The target is a bacterial DRTGG domain-containing protein, or possibly one domain of it. The site is mostly helical, with adjoining loops, and mixes nonpolar side chains with polar and charged ones. The binder is a 119-residue nanobody, numbered sequentially along its chain. All structures and binding effects here are computed, not measured.

Target sequence: MTLLEVQKTLQAELLTLNVDLSRDVSSACASDLMSDVLAFHSPNTLILTGLTNQQTIRTVEIADAVGVVFVRGKRPENEIIEFALKKQIPLMTTNYCMYDASGLLYAKGLSGVTEQVRNFHKRND

Starting nanobody: QVQLQESGGGLVQAGGSLRLSCAASGIINSDNVYAWYRQTPGKQRERIAIIYILGQTYYVDSVKGRFTISRDDAKNTMYLQMNSLIPEDTAVYYCNLIEVGDHSLDDFWGRGTQVTVSS

Computed backbone of the complex, before any changes:
């Protein structure tokens, strides 16, 4: 599915204007832990989070994520939105909570990232 | 306070190989991301390889298939194996360590090591 289809599915407000919403989304990661987001890399991963600080945007850059959906109507400060726009990182906000947002996208066929959790447990044990 | 020390740079003929090392001291947390960057004069520093917390790797197209990033967590050391080197690989190479907390990131950088590939 595309970022535009994500926006429609989640009734999301686009925060970073003039970004390309035609990009493909192949998987999603829903977490408020930066270590979950940075556990692995998958092409065209969408991040769902309630975290809105500058370090969240840095995390998105390191992960090479396709975009971010903030849940529960959360939105970052304008300076953070401007920084993300300069980096061409699509930011959206939805009124859905994380579980409902994830469920709506999963019902549309957007899978998660289950294989990497197994590898993380091997390293951490 | 994390300290990074690169080694293994130098002069090599085209077609040759080098192995860069980046030794880290003072690491407190176990969730770390390592990356290699390079910079040529007059250009911005570019990330060429990264290894994520669970060991998955990613490379830019210009080095894919020739370079291999790896890590040894017991020694707190990251490596970059560079094969089939070409003159365009000539740059200063920087190691980057990111300590990942639940809600925080701490970026650390090495001082850089010169790699020169002669034709």
């Amino acid at each position: 599915m595309t970022l535009l289809e994500v926006q429609k599915t989640l009734q999301a407000e686009l925060l970073t204007l003039n970004v390309d919403l035609s990009r493909d989304v192949s998987s999603a990661c829903a977490s408020d832990l930066m270590s979950d987001v940075l556990a692995f890399h998958s092409p065209n991963t969408l991040i769902l989070t309630g975290l809105t600080n500058q370090q969240t945007i840095r995390t998105v850059e390191i992960a090479d994520a396709v975009g971010v959906v903030f849940v529960r109507g959360k939105r970052p400060e304008n300076e953070i939105i401007e920084f993300a726009l300069k980096k061409q990182i699509p930011l959206m906000t939805t009124n859905y909570c994380m579980y409902d947002a994830s469920g709506l996208l999963y019902a549309k066929g957007l899978s998660g990232v289950t294989e990497q959790v197994r590898n993380f447990h091997k390293r951490n044990d | 306070q994390v300290q990074l020390q690169e080694s293994g740079g130098g002069l090599v003929q085209a077609g040759g190989s080098l192995r860069l090392s980046c030794a880290a001291s003072g690491i407190i947390n176990s969730d770390n991301v390592y990356a290699w960057y390079r910079q040529t004069p007059g250009k911005q520093r570019e990330r060429i390889a990264i290894i994520y917390i669970l060991g998955q790797t990613y490379y830019v197209d210009s080095v894919k298939g020739r370079f291999t990033i790896s890590r040894d967590d017991a020694k707190n050391t990251m490596y970059l194996q560079m094969n089939s080197l070409i003159p365009e690989d000539t740059a200063v190479y920087y190691c980057n360590l990111i300590e990942v907390g639940d809600h925080s990131l701490d970026d650390f950088w090495g001082r850089g090591t010169q790699v020169t590939v002669s034709s």

The starting model places the nanobody's CDR2 loop near target L38, H41 and I62, and its CDR3 near target M34 and R58. Every substitution is in the nanobody, and each variant is compared with the working design, the best so far.

Variant I98A brings a predicted gain in affinity. Isoleucine at this CDR3 position packs on target I62, whereas alanine only grazes it, and binder I53 also loses contacts with target S35, L38 and A39. These losses don't explain the gain, though a smaller side chain may let the loops settle differently. I98A enters the working design.

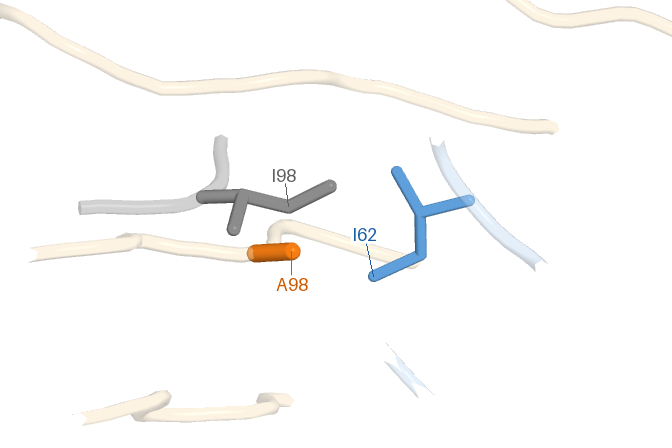
I98A beside target I62, with the old side chain gray, the new one orange and target residues blue. These views use one predicted model apiece and draw its polar contacts as dashes; the description keeps to bonds found in a majority of the models.

With Y52W+A98V, the nanobody is predicted to bind far more loosely. Tryptophan keeps the CDR2 tyrosine's packing on target L38 and H41 but loses its hydrogen bond to the I62 backbone. Valine restores packing on I62, while a salt bridge from binder D31 to target R123 disappears. Either substitution could be responsible.

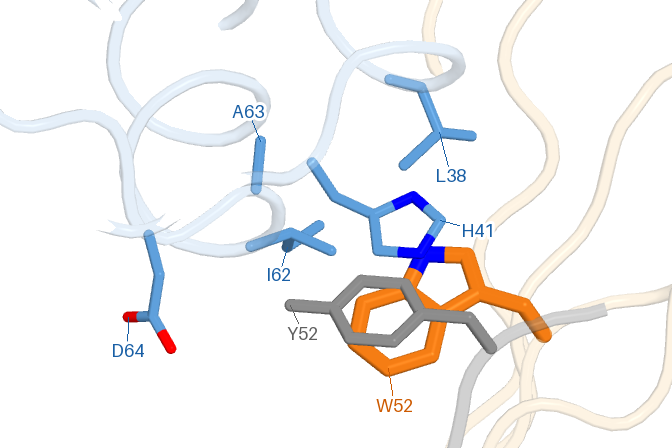
Y52W with target L38, H41, I62, A63 and D64.

The modelled interaction with the Y52D+L54Y variant suffers badly. Aspartate replaces the ring that lies against target L38 and H41, and tyrosine replaces a CDR2 leucine that packs on target R123. The binder can no longer be placed reliably, and the two effects can't be separated.

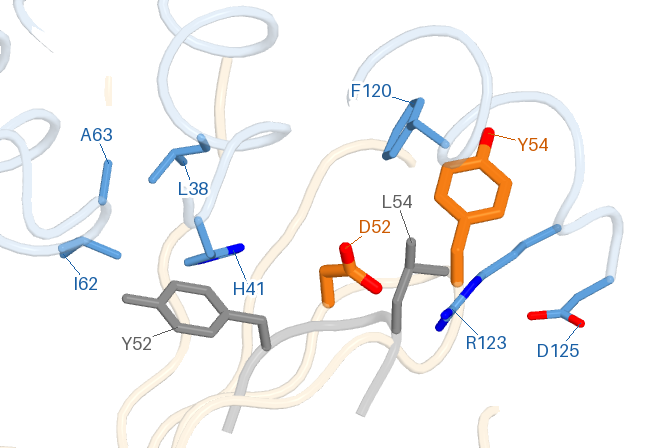
Y52D+L54Y with target L38, H41, I62, F120 and R123.

D107Y is a large predicted loss for binding. The CDR3 aspartate forms a salt bridge with target R58, which a neutral tyrosine cannot replace, and no dependable pose emerges. Lost charge and added bulk are both plausible causes.

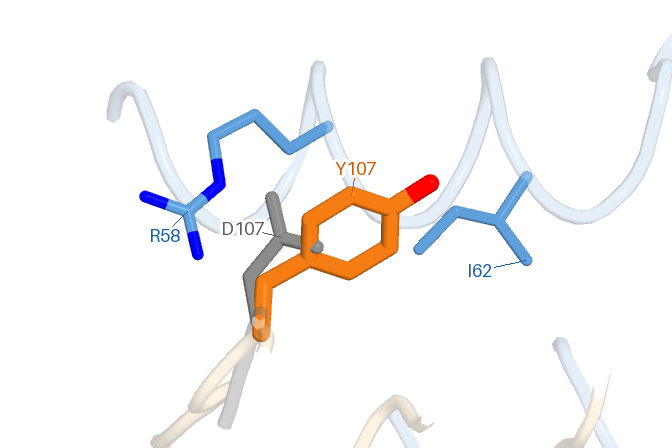
D107Y with target R58 and I62.

The V100H variant, set against the working design, is a much weaker binder in the prediction. Valine in CDR3 rests on target M34 and L38, and with histidine the placement becomes uncertain. A larger, polar ring probably fits this greasy patch poorly.

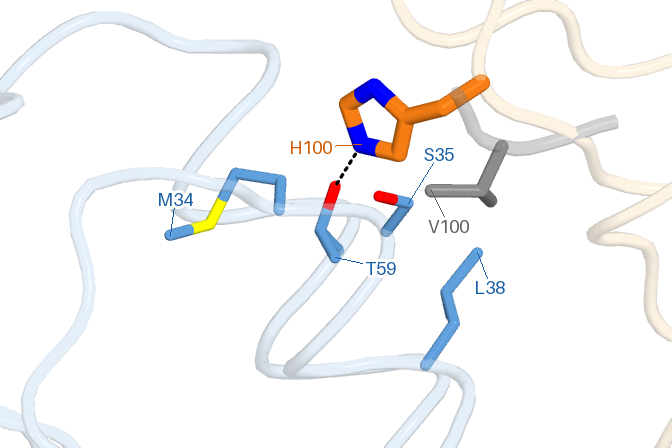
V100H with target M34, S35, L38 and T59.

For I50V, computed affinity is similar to the working design's. Trimming this CDR2 side chain removes its steady contact with target I62, and the bridge from binder D31 to target R123 goes too. Neither seems essential, but nothing is gained, so I50 stays.

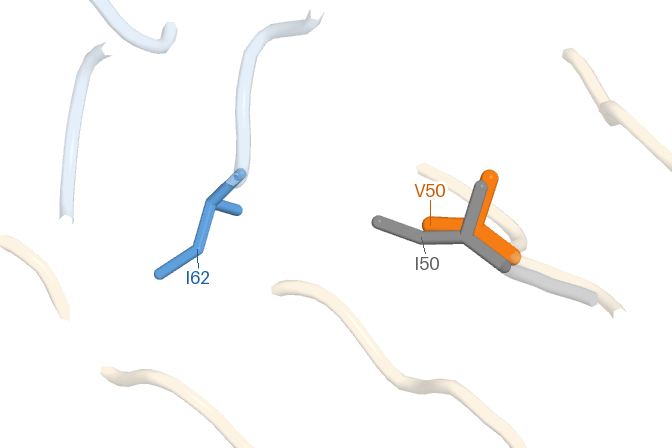
I50V beside target I62.

Variant D107N gives a steep drop in predicted affinity. Asparagine is almost the same shape as aspartate but cannot form the salt bridge with target R58, and the model finds no convincing pose. Taken with D107Y, this points to negative charge as what the position needs.

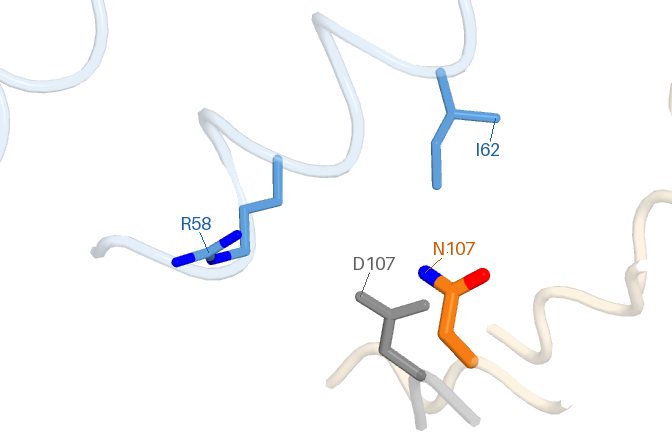
D107N with target R58 and I62.

With Y52I+H103I, the nanobody is expected to bind more loosely. I52 packs along target L38, A39, F40 and H41 but has no hydroxyl for the I62 backbone. In CDR3, H103 only brushes target L33, M34 and Q55, while I103 packs on target L51. Binder R47 gains a salt bridge to target D64, but binder D31 and L105 let go of target R123 and R58, respectively. The new packing apparently doesn't compensate, though neither substitution can be blamed alone.

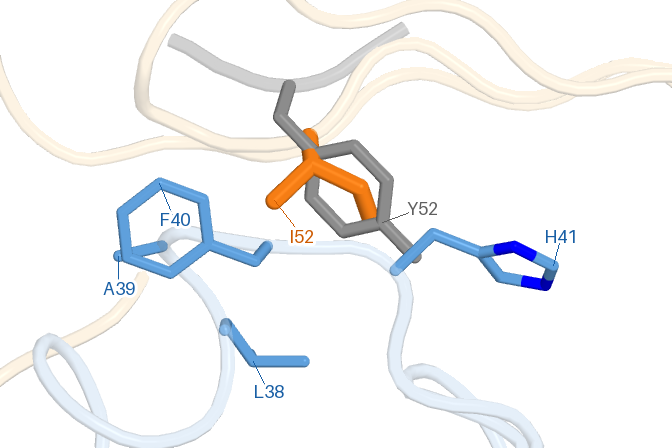
Y52I with target L38, A39, F40 and H41, the old binder laid onto the new pose.

The predicted interaction with the L105E variant suffers heavily. This CDR3 leucine packs on target Q55, R58 and T59, and glutamate leaves the binder without a reliable pose. A nearby arginine might seem to invite an acid, but the position probably needs nonpolar surface more.

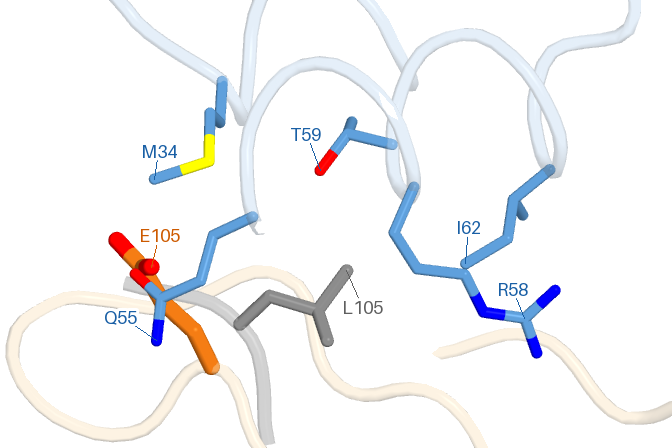
L105E with target M34, Q55, R58, T59 and I62, the variant laid onto the earlier design's pose.

Y52N is a major loss for modelled binding, and the complex becomes uncertain. Asparagine can form hydrogen bonds, but it is likely too short to both cover target L38 and H41 and reach the I62 backbone as tyrosine does. With no second substitution involved, the loss belongs to position 52.

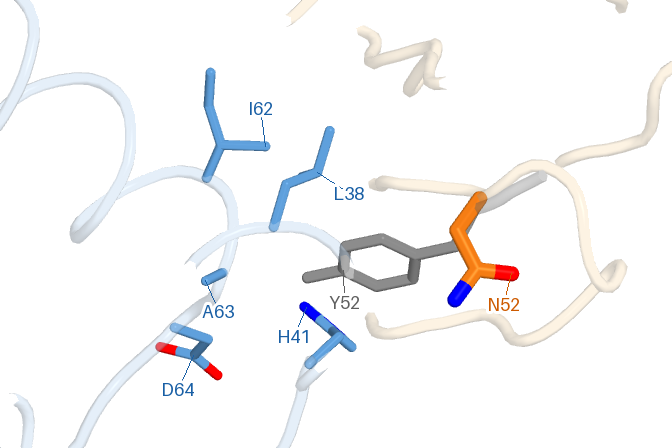
Y52N with target L38, H41, I62, A63 and D64.

The H103G variant is predicted to be a far weaker binder than the working design. Histidine makes only glancing contact with target L33, M34 and Q55, so the contacts don't explain why no trustworthy pose remains. Glycine may make CDR3 too flexible to hold its shape.

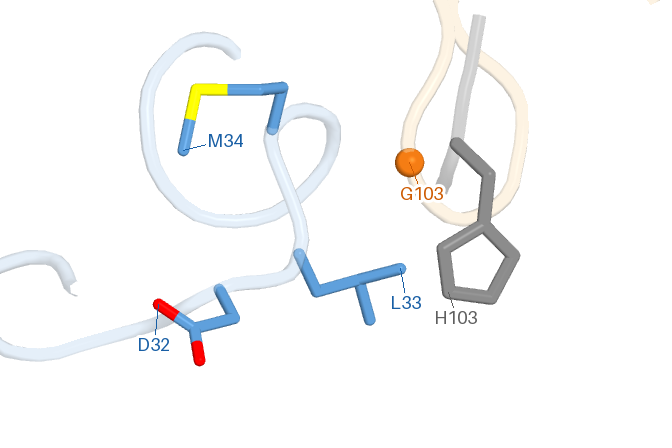
H103G with target D32, L33 and M34.

For D31I, predicted affinity stays about level. This CDR1 position trades its salt bridge with target R123 for packing on L38 and F120. Binder R47 also pairs with target D64, and binder L54 meets target N119. The exchange looks roughly even, and the working design is unchanged.

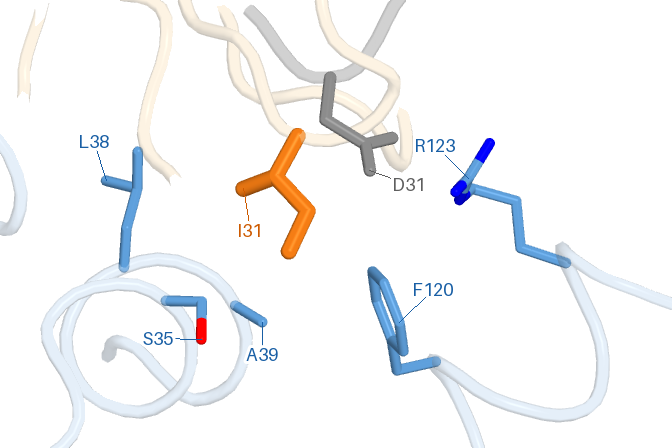
D31I with target S35, L38, A39, F120 and R123.

Variant D31N+D107E yields a gain in computed affinity. N31 gives up the bridge to target R123 and hydrogen bonds to the S35 backbone. E107 keeps the salt bridge with target R58 and, being longer, also packs against that arginine. Elsewhere, binder R47 pairs with target D64 and binder V100 reaches target T59. The result fits a need for an acid at 107, but the credit can't be divided. Both substitutions are carried forward.

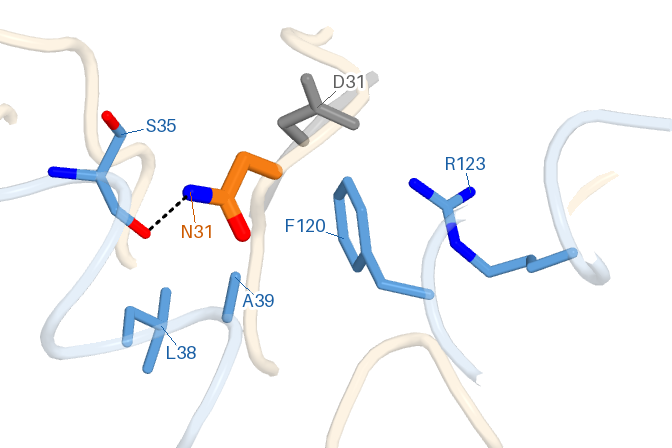
D31N with target S35, L38, A39, F120 and R123.

With L105W, the nanobody is predicted to bind more tightly. By now the leucine packs on target Q55, R58 and I62, with a backbone hydrogen bond to Q55. Tryptophan keeps all of this, extends to M34, L38 and T59, and hydrogen bonds to T59. Its broad ring likely fills space that leucine leaves open, while the ring NH suits a neighboring threonine.

The effects spread. Binder N31 leaves target S35 for F120 and R123, binder R47 swaps target D64 for the E61 backbone, and binder V33 loses target L38. L105W joins the working design.

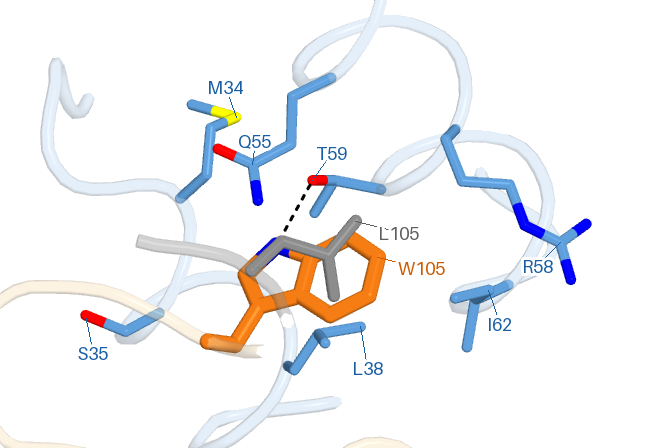
L105W with target M34, L38, Q55, R58, T59 and I62, the old binder laid onto the new pose.

The modelled interaction with the S104D variant is essentially unaffected. Serine and aspartate alike only skim target S35, so the added charge in CDR3 seems to find no partner. The working design keeps serine.

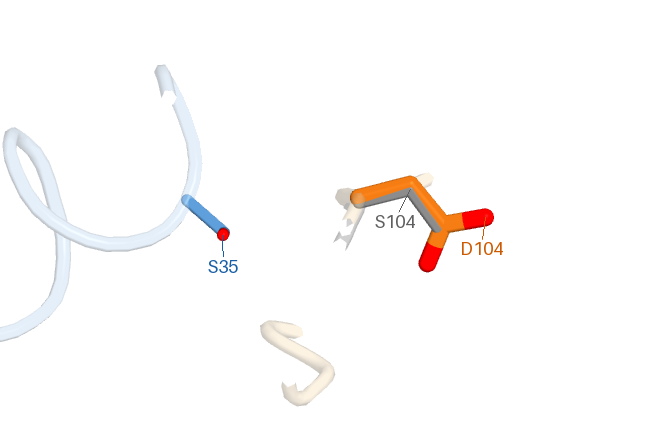
S104D beside target S35.

Y52R is a large loss for predicted binding. Here the tyrosine packs on target H41 and A63 and hydrogen bonds to the I62 and A63 backbone. Arginine bonds to the backbone of L38, F40 and A63 and packs on L38 and A63, but the pose shifts. Binder N31, V33 and R47 find new partners, while hydrogen bonds from binder S30 and N31 to target R123, and from binder Y37 to target R58, vanish. Good local bonds apparently can't make up for disturbing the wider interface.

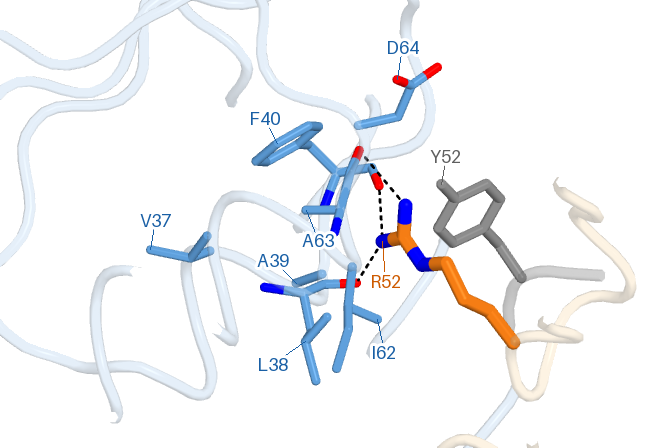
Y52R with target L38, F40, I62, A63 and D64.

The H103Y+S104D variant, set against the working design, is a roughly equivalent binder in the prediction. Both old and new residues stay at the margin, 103 near target L33 and S35, and 104 near S35. Since S104D alone changes little, tyrosine appears to be tolerated at 103 where glycine is not. Neither substitution is kept.

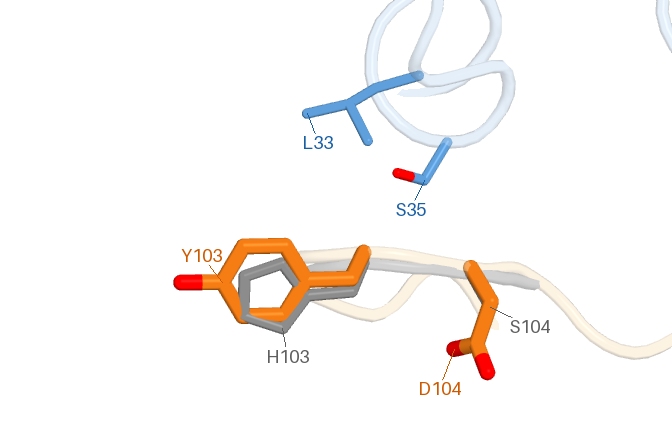
H103Y+S104D with target L33 and S35.

The best design overall is D31N+I98A+L105W+D107E. It is predicted to bind far better than the starting nanobody, and its interface is modelled with confidence.

Final nanobody: QVQLQESGGGLVQAGGSLRLSCAASGIINSNNVYAWYRQTPGKQRERIAIIYILGQTYYVDSVKGRFTISRDDAKNTMYLQMNSLIPEDTAVYYCNLAEVGDHSWDEFWGRGTQVTVSS

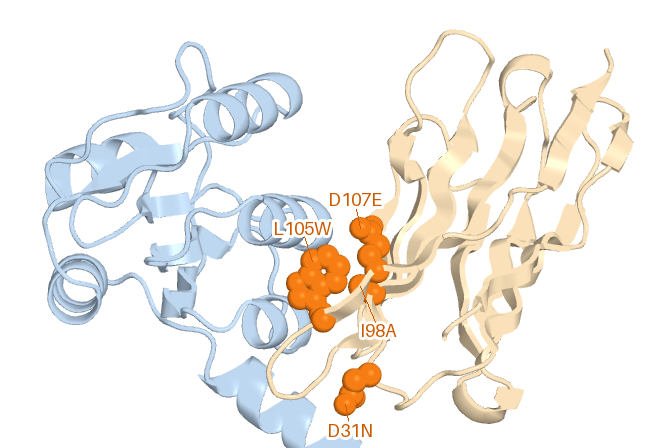
The whole final complex, with the target pale blue, the binder pale orange and side chains that differ from the start as orange spheres.

For this target, the predictions favor a binder built around positions 52, 100, 105 and 107. Tyrosine at 52 offers a ring for target H41 and a hydroxyl for the backbone at I62 and A63, and every variant that replaces it fares worse. A compact nonpolar residue at 100 suits target L38. Tryptophan at 105 covers the surface running from target M34 and L38 to T59 and I62, and an acid at 107 pairs with target R58.

Around this core, the models prefer alanine to isoleucine at 98 and allow more freedom at 31, 50 and 104. They argue against neutralizing 107, putting histidine at 100 or an acid at 105, and placing glycine at 103, even though that position makes little contact with the target.